Biochemist: The target is a putative 3-methyladenine DNA glycosylase from Aeropyrum pernix: MGRLLPKSFYYRQPDVVARELLGKILVSCASGACMRCMVTEAEAYFGECDPASRARRGRGRIWRALYGEPGRALVYGMHRQWLLNIVAHSEGMAGAVLLRSCQPLEPPRLDPPPIGPGRLARALSIDRGVDGAPVYERGSPLTLWENPEAVEGFRVACSGRVGVSEDLELPLRFYIAGNPFVSKARVSPAPKHC

The starting design is a 69-residue minibinder: SIREEHEILEDQVENFIEYLKDKGFDSSEAESLLADIKYFRDNYPTEKILVALEKRWEAIKEKFGAANF

In silico complex, binder last:
């Protein structure tokens, strides 16, 4: 496992960060024991210009987080699942990356298999308790790390986002092509390349 | 766990109360639902009760044209 991703990594637009989080190592110590997995699927969400962003859902806690400090975890509930997002945007903007799937590394199997965002959160014991956690700090219950072993390469694929009712129709879902730890779900229409 | 699923619904209703207040809408029904979710989370966190709470949640969203919230 390489270096802890610095705060500056997250001070970039969410589509850039989502793509670059593929292959990084997510470490959750929320349960007391630390678990590690490689990010295999992520989605970008922007601010109020994005009809699928929760920034469109009133100026409450989620809105404040999306416009707040990049590199903070944002956790909220949806349909009996916690969803883990990482705030990411250029200064003065808004956005986040939804972590959708990961490949277990330690332990080598997680239950449920972390395929899909609710299952990812459940498998890593992520709940509202890590909301706001700085993923760029060593003492955080949730951190993201460089993965030197991913230097051997993988192919990034992209598509439209999963489960959005109103959409930008952009390729804002990124995943590791051919990896078995990628959710298989109906995606919105989007351009052919990323 | 079923208790955690109550907590997830609680978070959704809390966010919706913030939305309603931001829009200047009456949040009293959602606040009543939130109080019940908290009570049953702590005392009777069961599937049957959670289903009933979820039905109330969907009805409240529909009243405000926010079924997809």
């Amino acid at each position: 496992m390489g270096r802890l991703l610095p705060k500056s990594f997250y001070y970039r637009q969410p589509d850039v960060v989502a793509r670059e989080l593929l292959g990084k190592i997510l470490v959750s110590c929320a349960s007391g024991a630390c678990m590690r997995c490689m990010v295999t699927e992520a989605e970008a969400y922007f601010g109020e210009c994005d009809p699928a962003s929760r920034a469109r859902r009133g100026r409450g806690r989620i809105w404040r987080a999306l416009y707040g400090e990049p590199g903070r975890a944002l956790v909220y509930g949806m349909h009996r699942q916690w969803l883990l997002n990482i705030v990411a945007h250029s200064e003065g903007m808004a956005g986040a990356v939804l972590l959708r799937s990961c490949q277990p590394l330690e332990p080598p199997r997680l239950d449920p298999p972390p395929i899909g965002p609710g299952r990812l959160a459940r498998a890593l014991s992520i709940d509202r308790g890590v909301d706001g956690a700085p993923v760029y700090e060593r003492g955080s219950p949730l951190t993201l790390w460089e993965n030197p072993e991913a230097v051997e390469g993988f192919r990034v694929a992209c598509s439209g986002r999963v489960g959005v009712s109103e959409d930008l129709e952009l390729p804002l879902r990124f995943y590791i092509a051919g990896n078995p730890f990628v959710s298989k779900a109906r995606v919105s229409p989007a351009p052919k390349h990323c | 766990s079923i208790r955690e699923e109550h907590e997830i619904l609680e978070d959704q209703v809390e966010n919706f109360i913030e939305y309603l207040k931001d829009k200047g809408f009456d949040s009293s029904e959602a606040e009543s639902l939130l109080a019940d979710i908290k009570y049953f989370r702590d005392n009777y966190p069961t599937e049957k009760i959670l289903v009933a709470l979820e039905k109330r949640w969907e009805a409240i969203k529909e009243k405000f044209g926010a079924a997809n919230f």

What does the site look like?

Structural biologist: It is rich in arginine. The binder's first helix lies across target strand residues G77, M78 and W82, passes R61 and R128, and reaches the R57 to G60 loop. Its third helix meets target R80. All structures and binding changes here are computational predictions, not observations.

Biochemist: Trial 1 makes the substitutions E5Y, I8V and Q12E in the first helix. What happens?

Structural biologist: Binder E5 forms a salt bridge with target R80, I8 nestles among G77, R80, Q81 and W82, and Q12 touches G77 and M78 while hydrogen-bonding to the H79 backbone. Predicted affinity increases, making this the reference, the best design so far, on which new trials build. Y5 rests against R80, V8 keeps the same neighbours, and E12 loses the hydrogen bond. An acid at position 12 may suit this positive surface, but no substitution is tested alone.

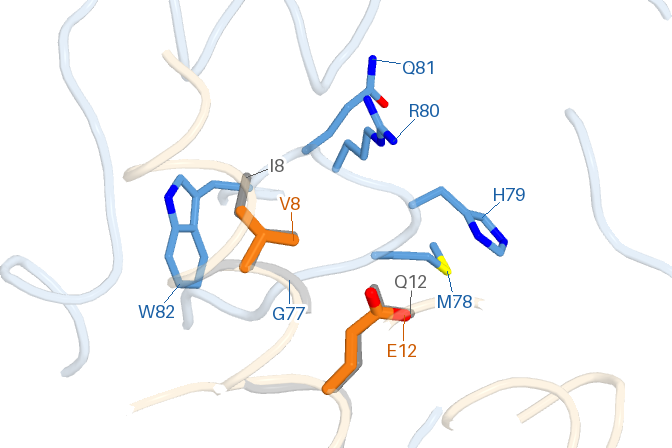
I8V and Q12E, with old side chains gray, new ones orange, and target G77, M78, H79, R80, Q81 and W82 blue. The close-ups each come from a single predicted structure, whose polar contacts are dashed; some don't hold up in repeat predictions, and the text doesn't count them.

Biochemist: And trial 2, F40Y?

Structural biologist: F40, in the binder's second helix, has no lasting contact with the target. The variant comes out far ahead in the prediction and becomes the reference. Y40 makes no steady contact either, so the interface contacts don't explain the gain.

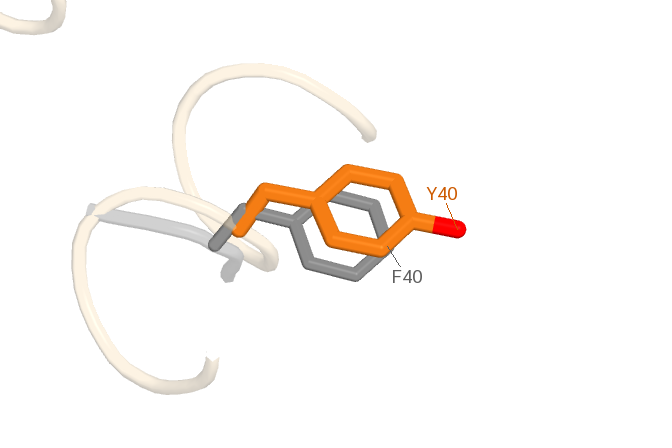
F40Y, with no target residue near enough to draw.

Biochemist: What about H6F, E10Q and N15Q in trial 3?

Structural biologist: Of these first-helix residues, only N15 consistently touches the target, at I62. The design is much less likely to bind, by the model, so the reference stays. It cannot be placed reliably on the target. Lengthening residue 15 or removing a negative charge might be responsible, though H6F could also contribute.

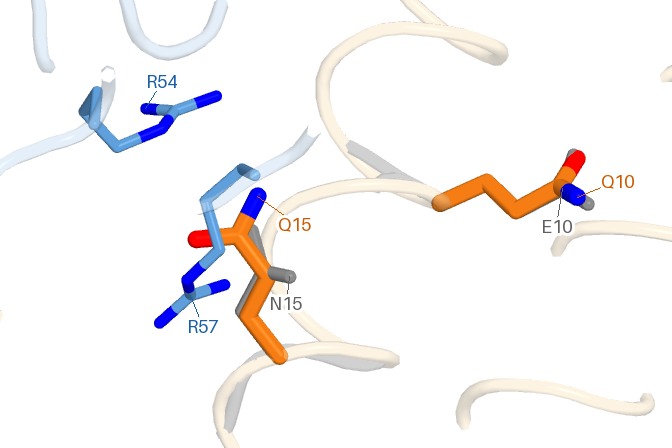
N15Q and E10Q with target R54 and R57, the old binder overlaid on the new pose.

Biochemist: Trial 4 introduces tyrosines: D11Y, E18Y and L50Y. What do they replace?

Structural biologist: Binder D11 pairs with target R61 and R128, hydrogen-bonds to the G77 backbone and touches W82. E18 meets G60, the R61 backbone and, in this reference, the charge of R64. L50, in the third helix, leans on R80. Predicted affinity decreases sharply, and the substitutions are dropped. Y11 lies against target Y76, G77 and W82, Y18 touches G60 and hydrogen-bonds to R64, and Y50 stays beside R80. The rings probably cannot make up for the lost salt bridges.

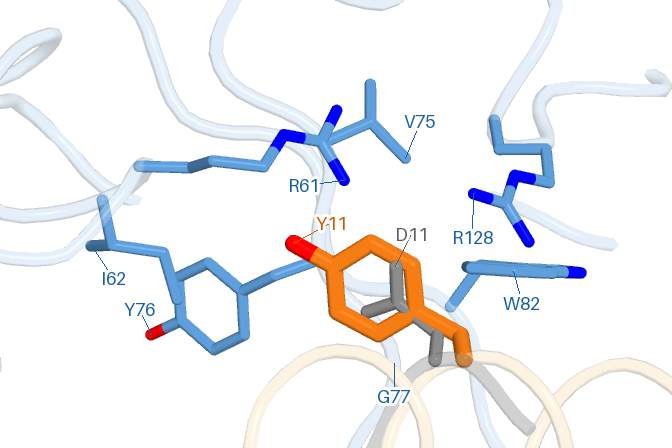
D11Y with target R61, I62, Y76, G77, W82 and R128.

Biochemist: How does trial 5 fare, with E12L and E47Y?

Structural biologist: Binder E12 touches target G77 and M78, and in this reference hydrogen-bonds to the H79 backbone. E47, in the third helix, pairs with R80. The combination is predicted to impair binding severely and is discarded. No dependable pose emerges. Removing acids beside so many arginines plausibly hurts, but this trial cannot divide the blame.

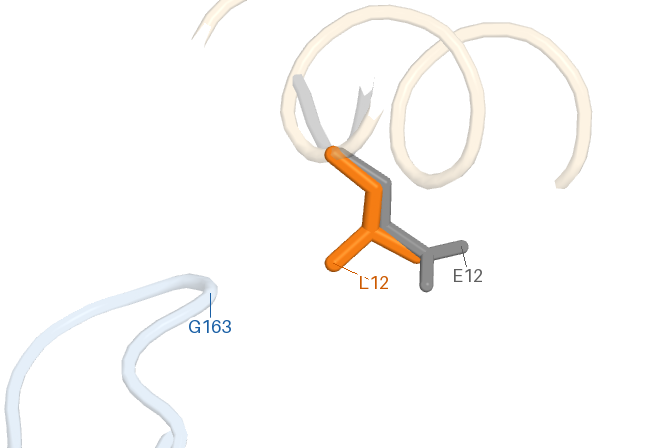
E12L with target G163, the old binder overlaid on the new pose.

Biochemist: Trial 6 combines E4N and W57F. Where do they sit?

Structural biologist: E4, early in the binder's first helix, hydrogen-bonds to target W82, while W57 in the third helix has no stable target partner. This design is more likely to bind, by the model, and takes over as the reference. N4 preserves the hydrogen bond, which apparently needs no charge, and F57 stays off the interface. The contacts don't reveal which substitution helps.

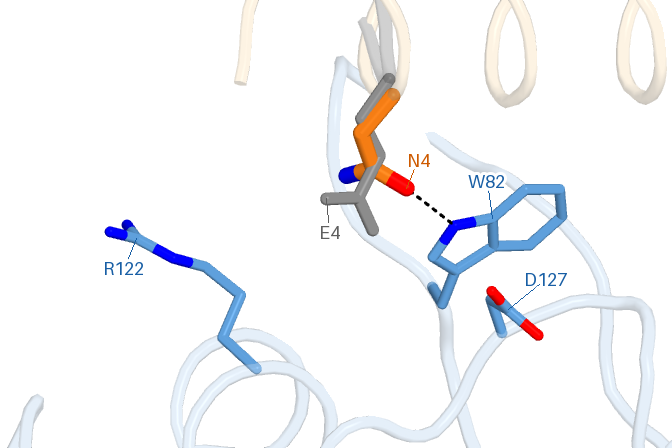
E4N with target W82, R122 and D127.

Biochemist: What do N4R and V8I do in trial 7?

Structural biologist: Binder N4 has that bond to target W82, and V8 sits among G77, R80, Q81 and W82. Predicted affinity is essentially unchanged, and the reference stands. R4 touches W82 and R122 and hydrogen-bonds to the I126 backbone, while I8 keeps valine's neighbours. Repulsion between binder R4 and target R122 may offset the added contacts.

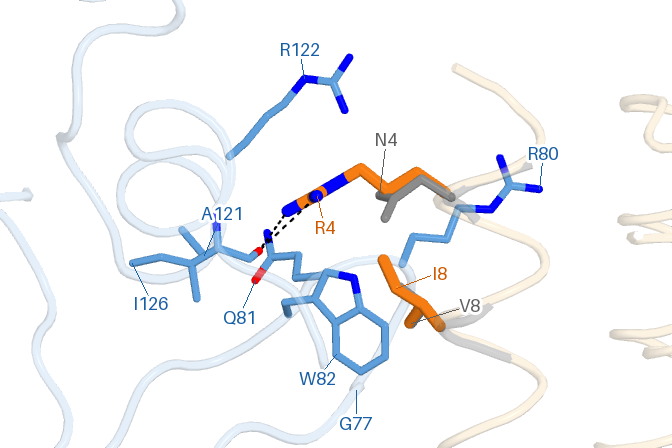
V8I and N4R with target G77, R80, Q81, W82, R122 and I126.

Biochemist: And Y44E, in trial 8?

Structural biologist: Y44 lies in a binder loop and makes no persistent target contact. The substitution is predicted to improve binding and joins the reference. E44 has no direct partner either, though binder Y5 gains a hydrogen bond to target R122. Longer-range attraction to the positive site is a possible reason.

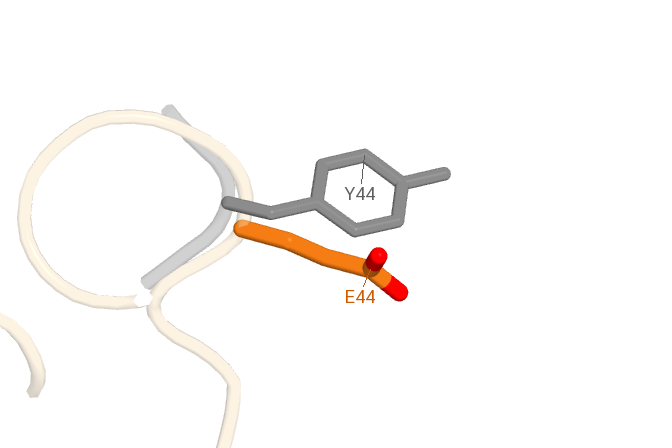
Y44E, with no target residue near enough to draw.

Biochemist: Trial 9 takes V8I alone. What does that show?

Structural biologist: Binder V8 still sits against target G77, R80, Q81 and W82. The two designs come out about level in the prediction, so valine stays. I8 touches the same residues, although hydrogen bonds from binder Y5 to target R122 and from E12 to H79 disappear. Either branched side chain seems to fit, suggesting that trial 1 owes its gain to its other substitutions.

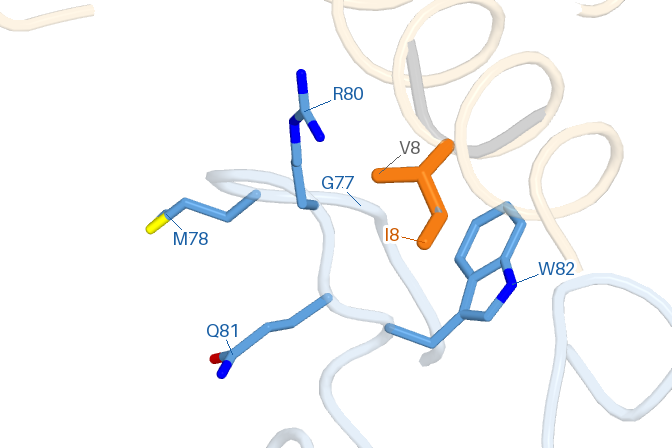
V8I with target G77, M78, R80, Q81 and W82.

Biochemist: Trial 10 brings E7L, D11S and E12Q. What changes?

Structural biologist: In the first helix, E7 sits near the like charge of target D127, D11 bridges R61 and R128, and E12 lies along G77 to H79. The variant comes out behind in the prediction and is set aside. L7 reaches W82, Q12 keeps glutamate's contacts, and S11 retains G77 and W82 but loses the salt bridges. That loss may outweigh new bridges from binder E10 to target R128 and from D22 to R59.

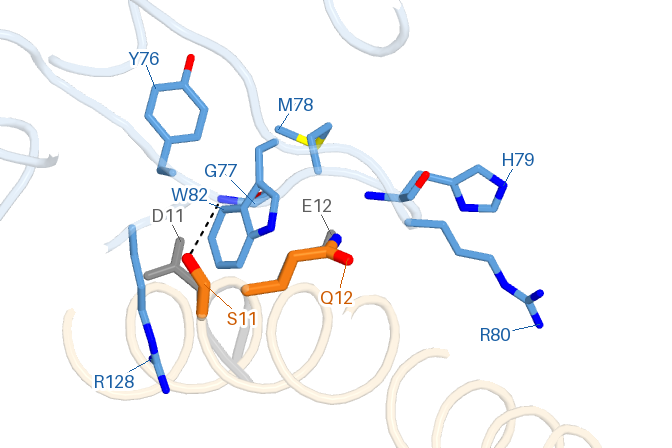
D11S and E12Q with target Y76, G77, M78, H79, R80, W82 and R128.

Biochemist: What of D22Y and E54Y in trial 11?

Structural biologist: D22, late in the binder's first helix, touches target G58 and R59 and hydrogen-bonds to the R59 backbone. E54, in the third helix, pairs with R80. Predicted affinity holds about steady, and neither substitution is kept. Y22 spreads along R57 to R59, and Y54 lies against R80. Broader surface contact may compensate for the lost polar interactions.

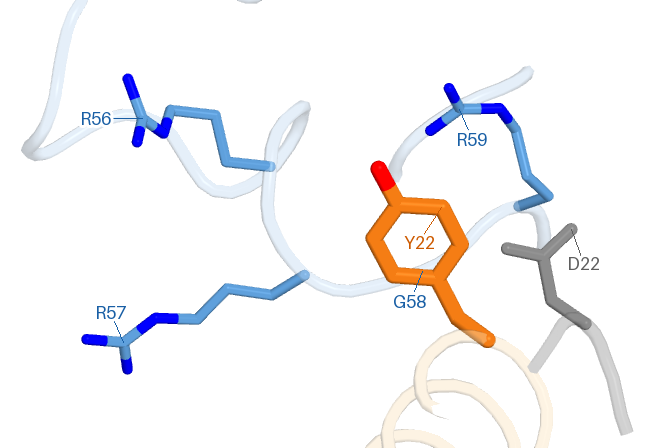
D22Y with target R56, R57, G58 and R59.

Biochemist: Trial 12 is E47Y by itself. How does it do?

Structural biologist: Binder E47 forms a salt bridge with target R80. With tyrosine there, predicted affinity decreases steeply, so the reference keeps glutamate. The variant has no trustworthy placement, which suggests that this bridge helps position the binder. E47Y alone could therefore account for trial 5, leaving the effect of E12L unknown.

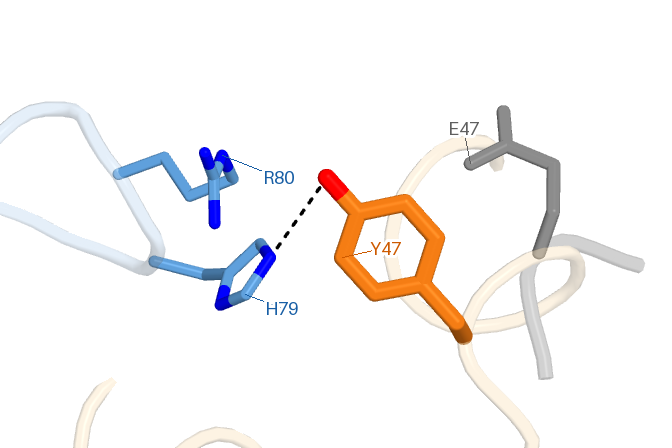
E47Y with target H79 and R80.

Biochemist: And trial 13, E12H with L50D?

Structural biologist: Binder E12 meets target G77, M78 and the H79 backbone, and L50 rests on R80. The pair falls far behind in the prediction and is not retained. The pose is too uncertain to read contacts from. Histidine may fit poorly, or aspartate may lose leucine's nonpolar contact while crowding the binder's own acids, E47 and E54.

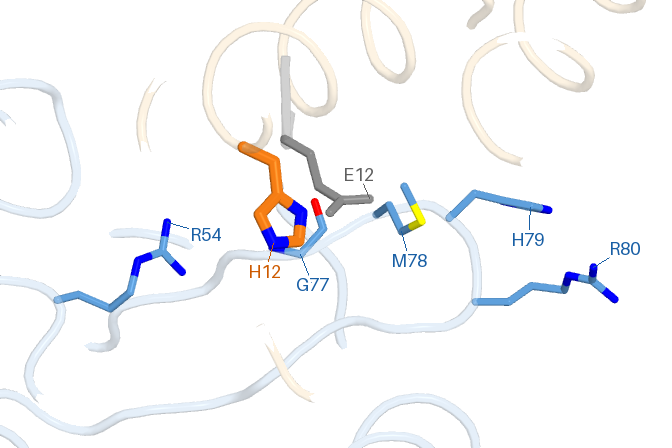
E12H with target R54, G77, M78, H79 and R80.

Biochemist: What happens with D11P in trial 14?

Structural biologist: Binder D11 engages target R61, R128, G77 and W82. Proline makes the design far less likely to bind, by the model, and aspartate stays. No convincing arrangement of the complex appears. Proline removes the charge and probably distorts the helix. Designs with tyrosine or serine here also fall behind, consistent with a need for the acid.

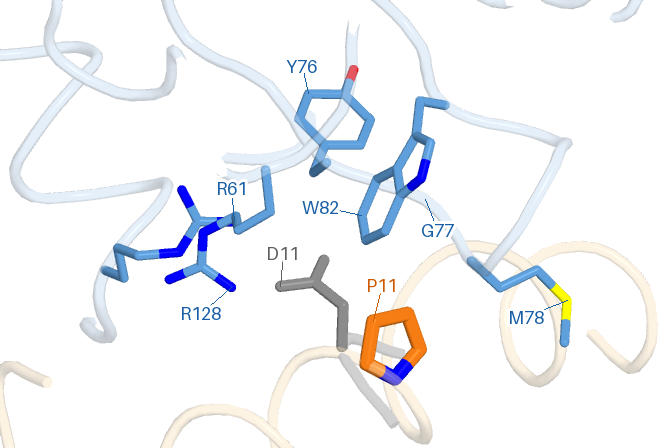
D11P with target R61, Y76, G77, M78, W82 and R128.

Biochemist: And E18H, in trial 15?

Structural biologist: Binder E18 touches target G60, hydrogen-bonds to the R61 backbone and pairs with R64. Histidine is predicted to impair binding greatly, leaving the reference unchanged. The binder's position becomes uncertain. A mostly neutral ring probably cannot serve both the backbone and the arginine as a carboxylate does, which also fits tyrosine in trial 4.

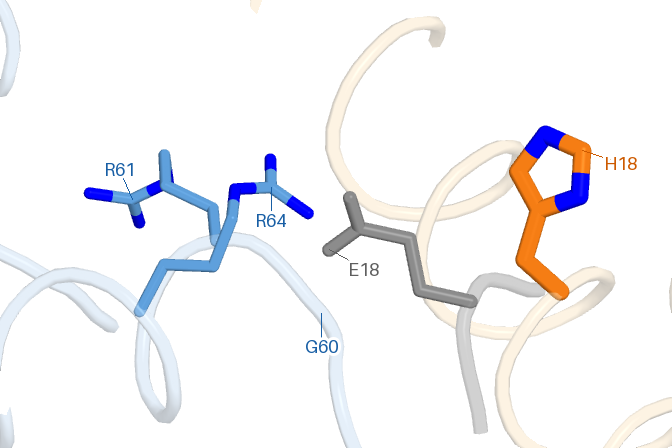
E18H with target G60, R61 and R64.

Biochemist: Which design is best overall?

Structural biologist: The reference from trial 8, carrying E4N, E5Y, I8V, Q12E, F40Y, Y44E and W57F. It comes out far ahead of the start in the prediction, with a confidently modelled interface. Its sequence is: SIRNYHEVLEDEVENFIEYLKDKGFDSSEAESLLADIKYYRDNEPTEKILVALEKRFEAIKEKFGAANF

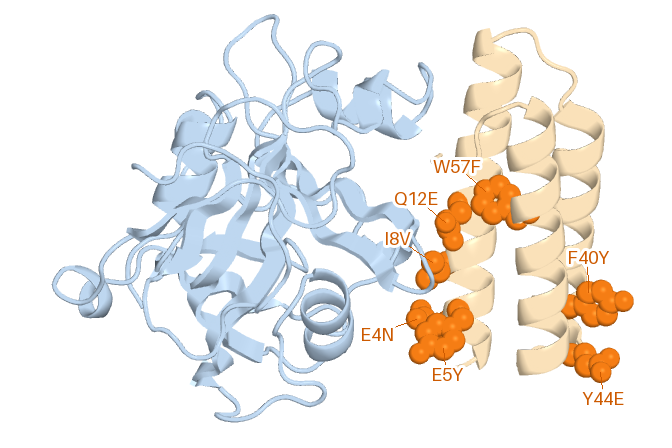
The final complex, with the target pale blue, the binder pale orange and side chains that differ from the start as orange spheres.

Biochemist: So what does this target want from a binder?

Structural biologist: The predictions favor acids facing its arginines: binder D11 against target R61 and R128, E18 against R64 and the R61 backbone, and E47 against R80. They accept valine or isoleucine at binder position 8, beside target W82. The favored design also has a hydrogen-bonding side chain at 4, glutamate at 12 and leucine at 50, though none is tested alone. Away from direct contact, the predictions prefer tyrosine at 40 and glutamate at 44. They tolerate tyrosines at 22 and 54 together, but argue against proline within the first helix and against trading the acids at 11, 18 or 47 for neutral or aromatic side chains.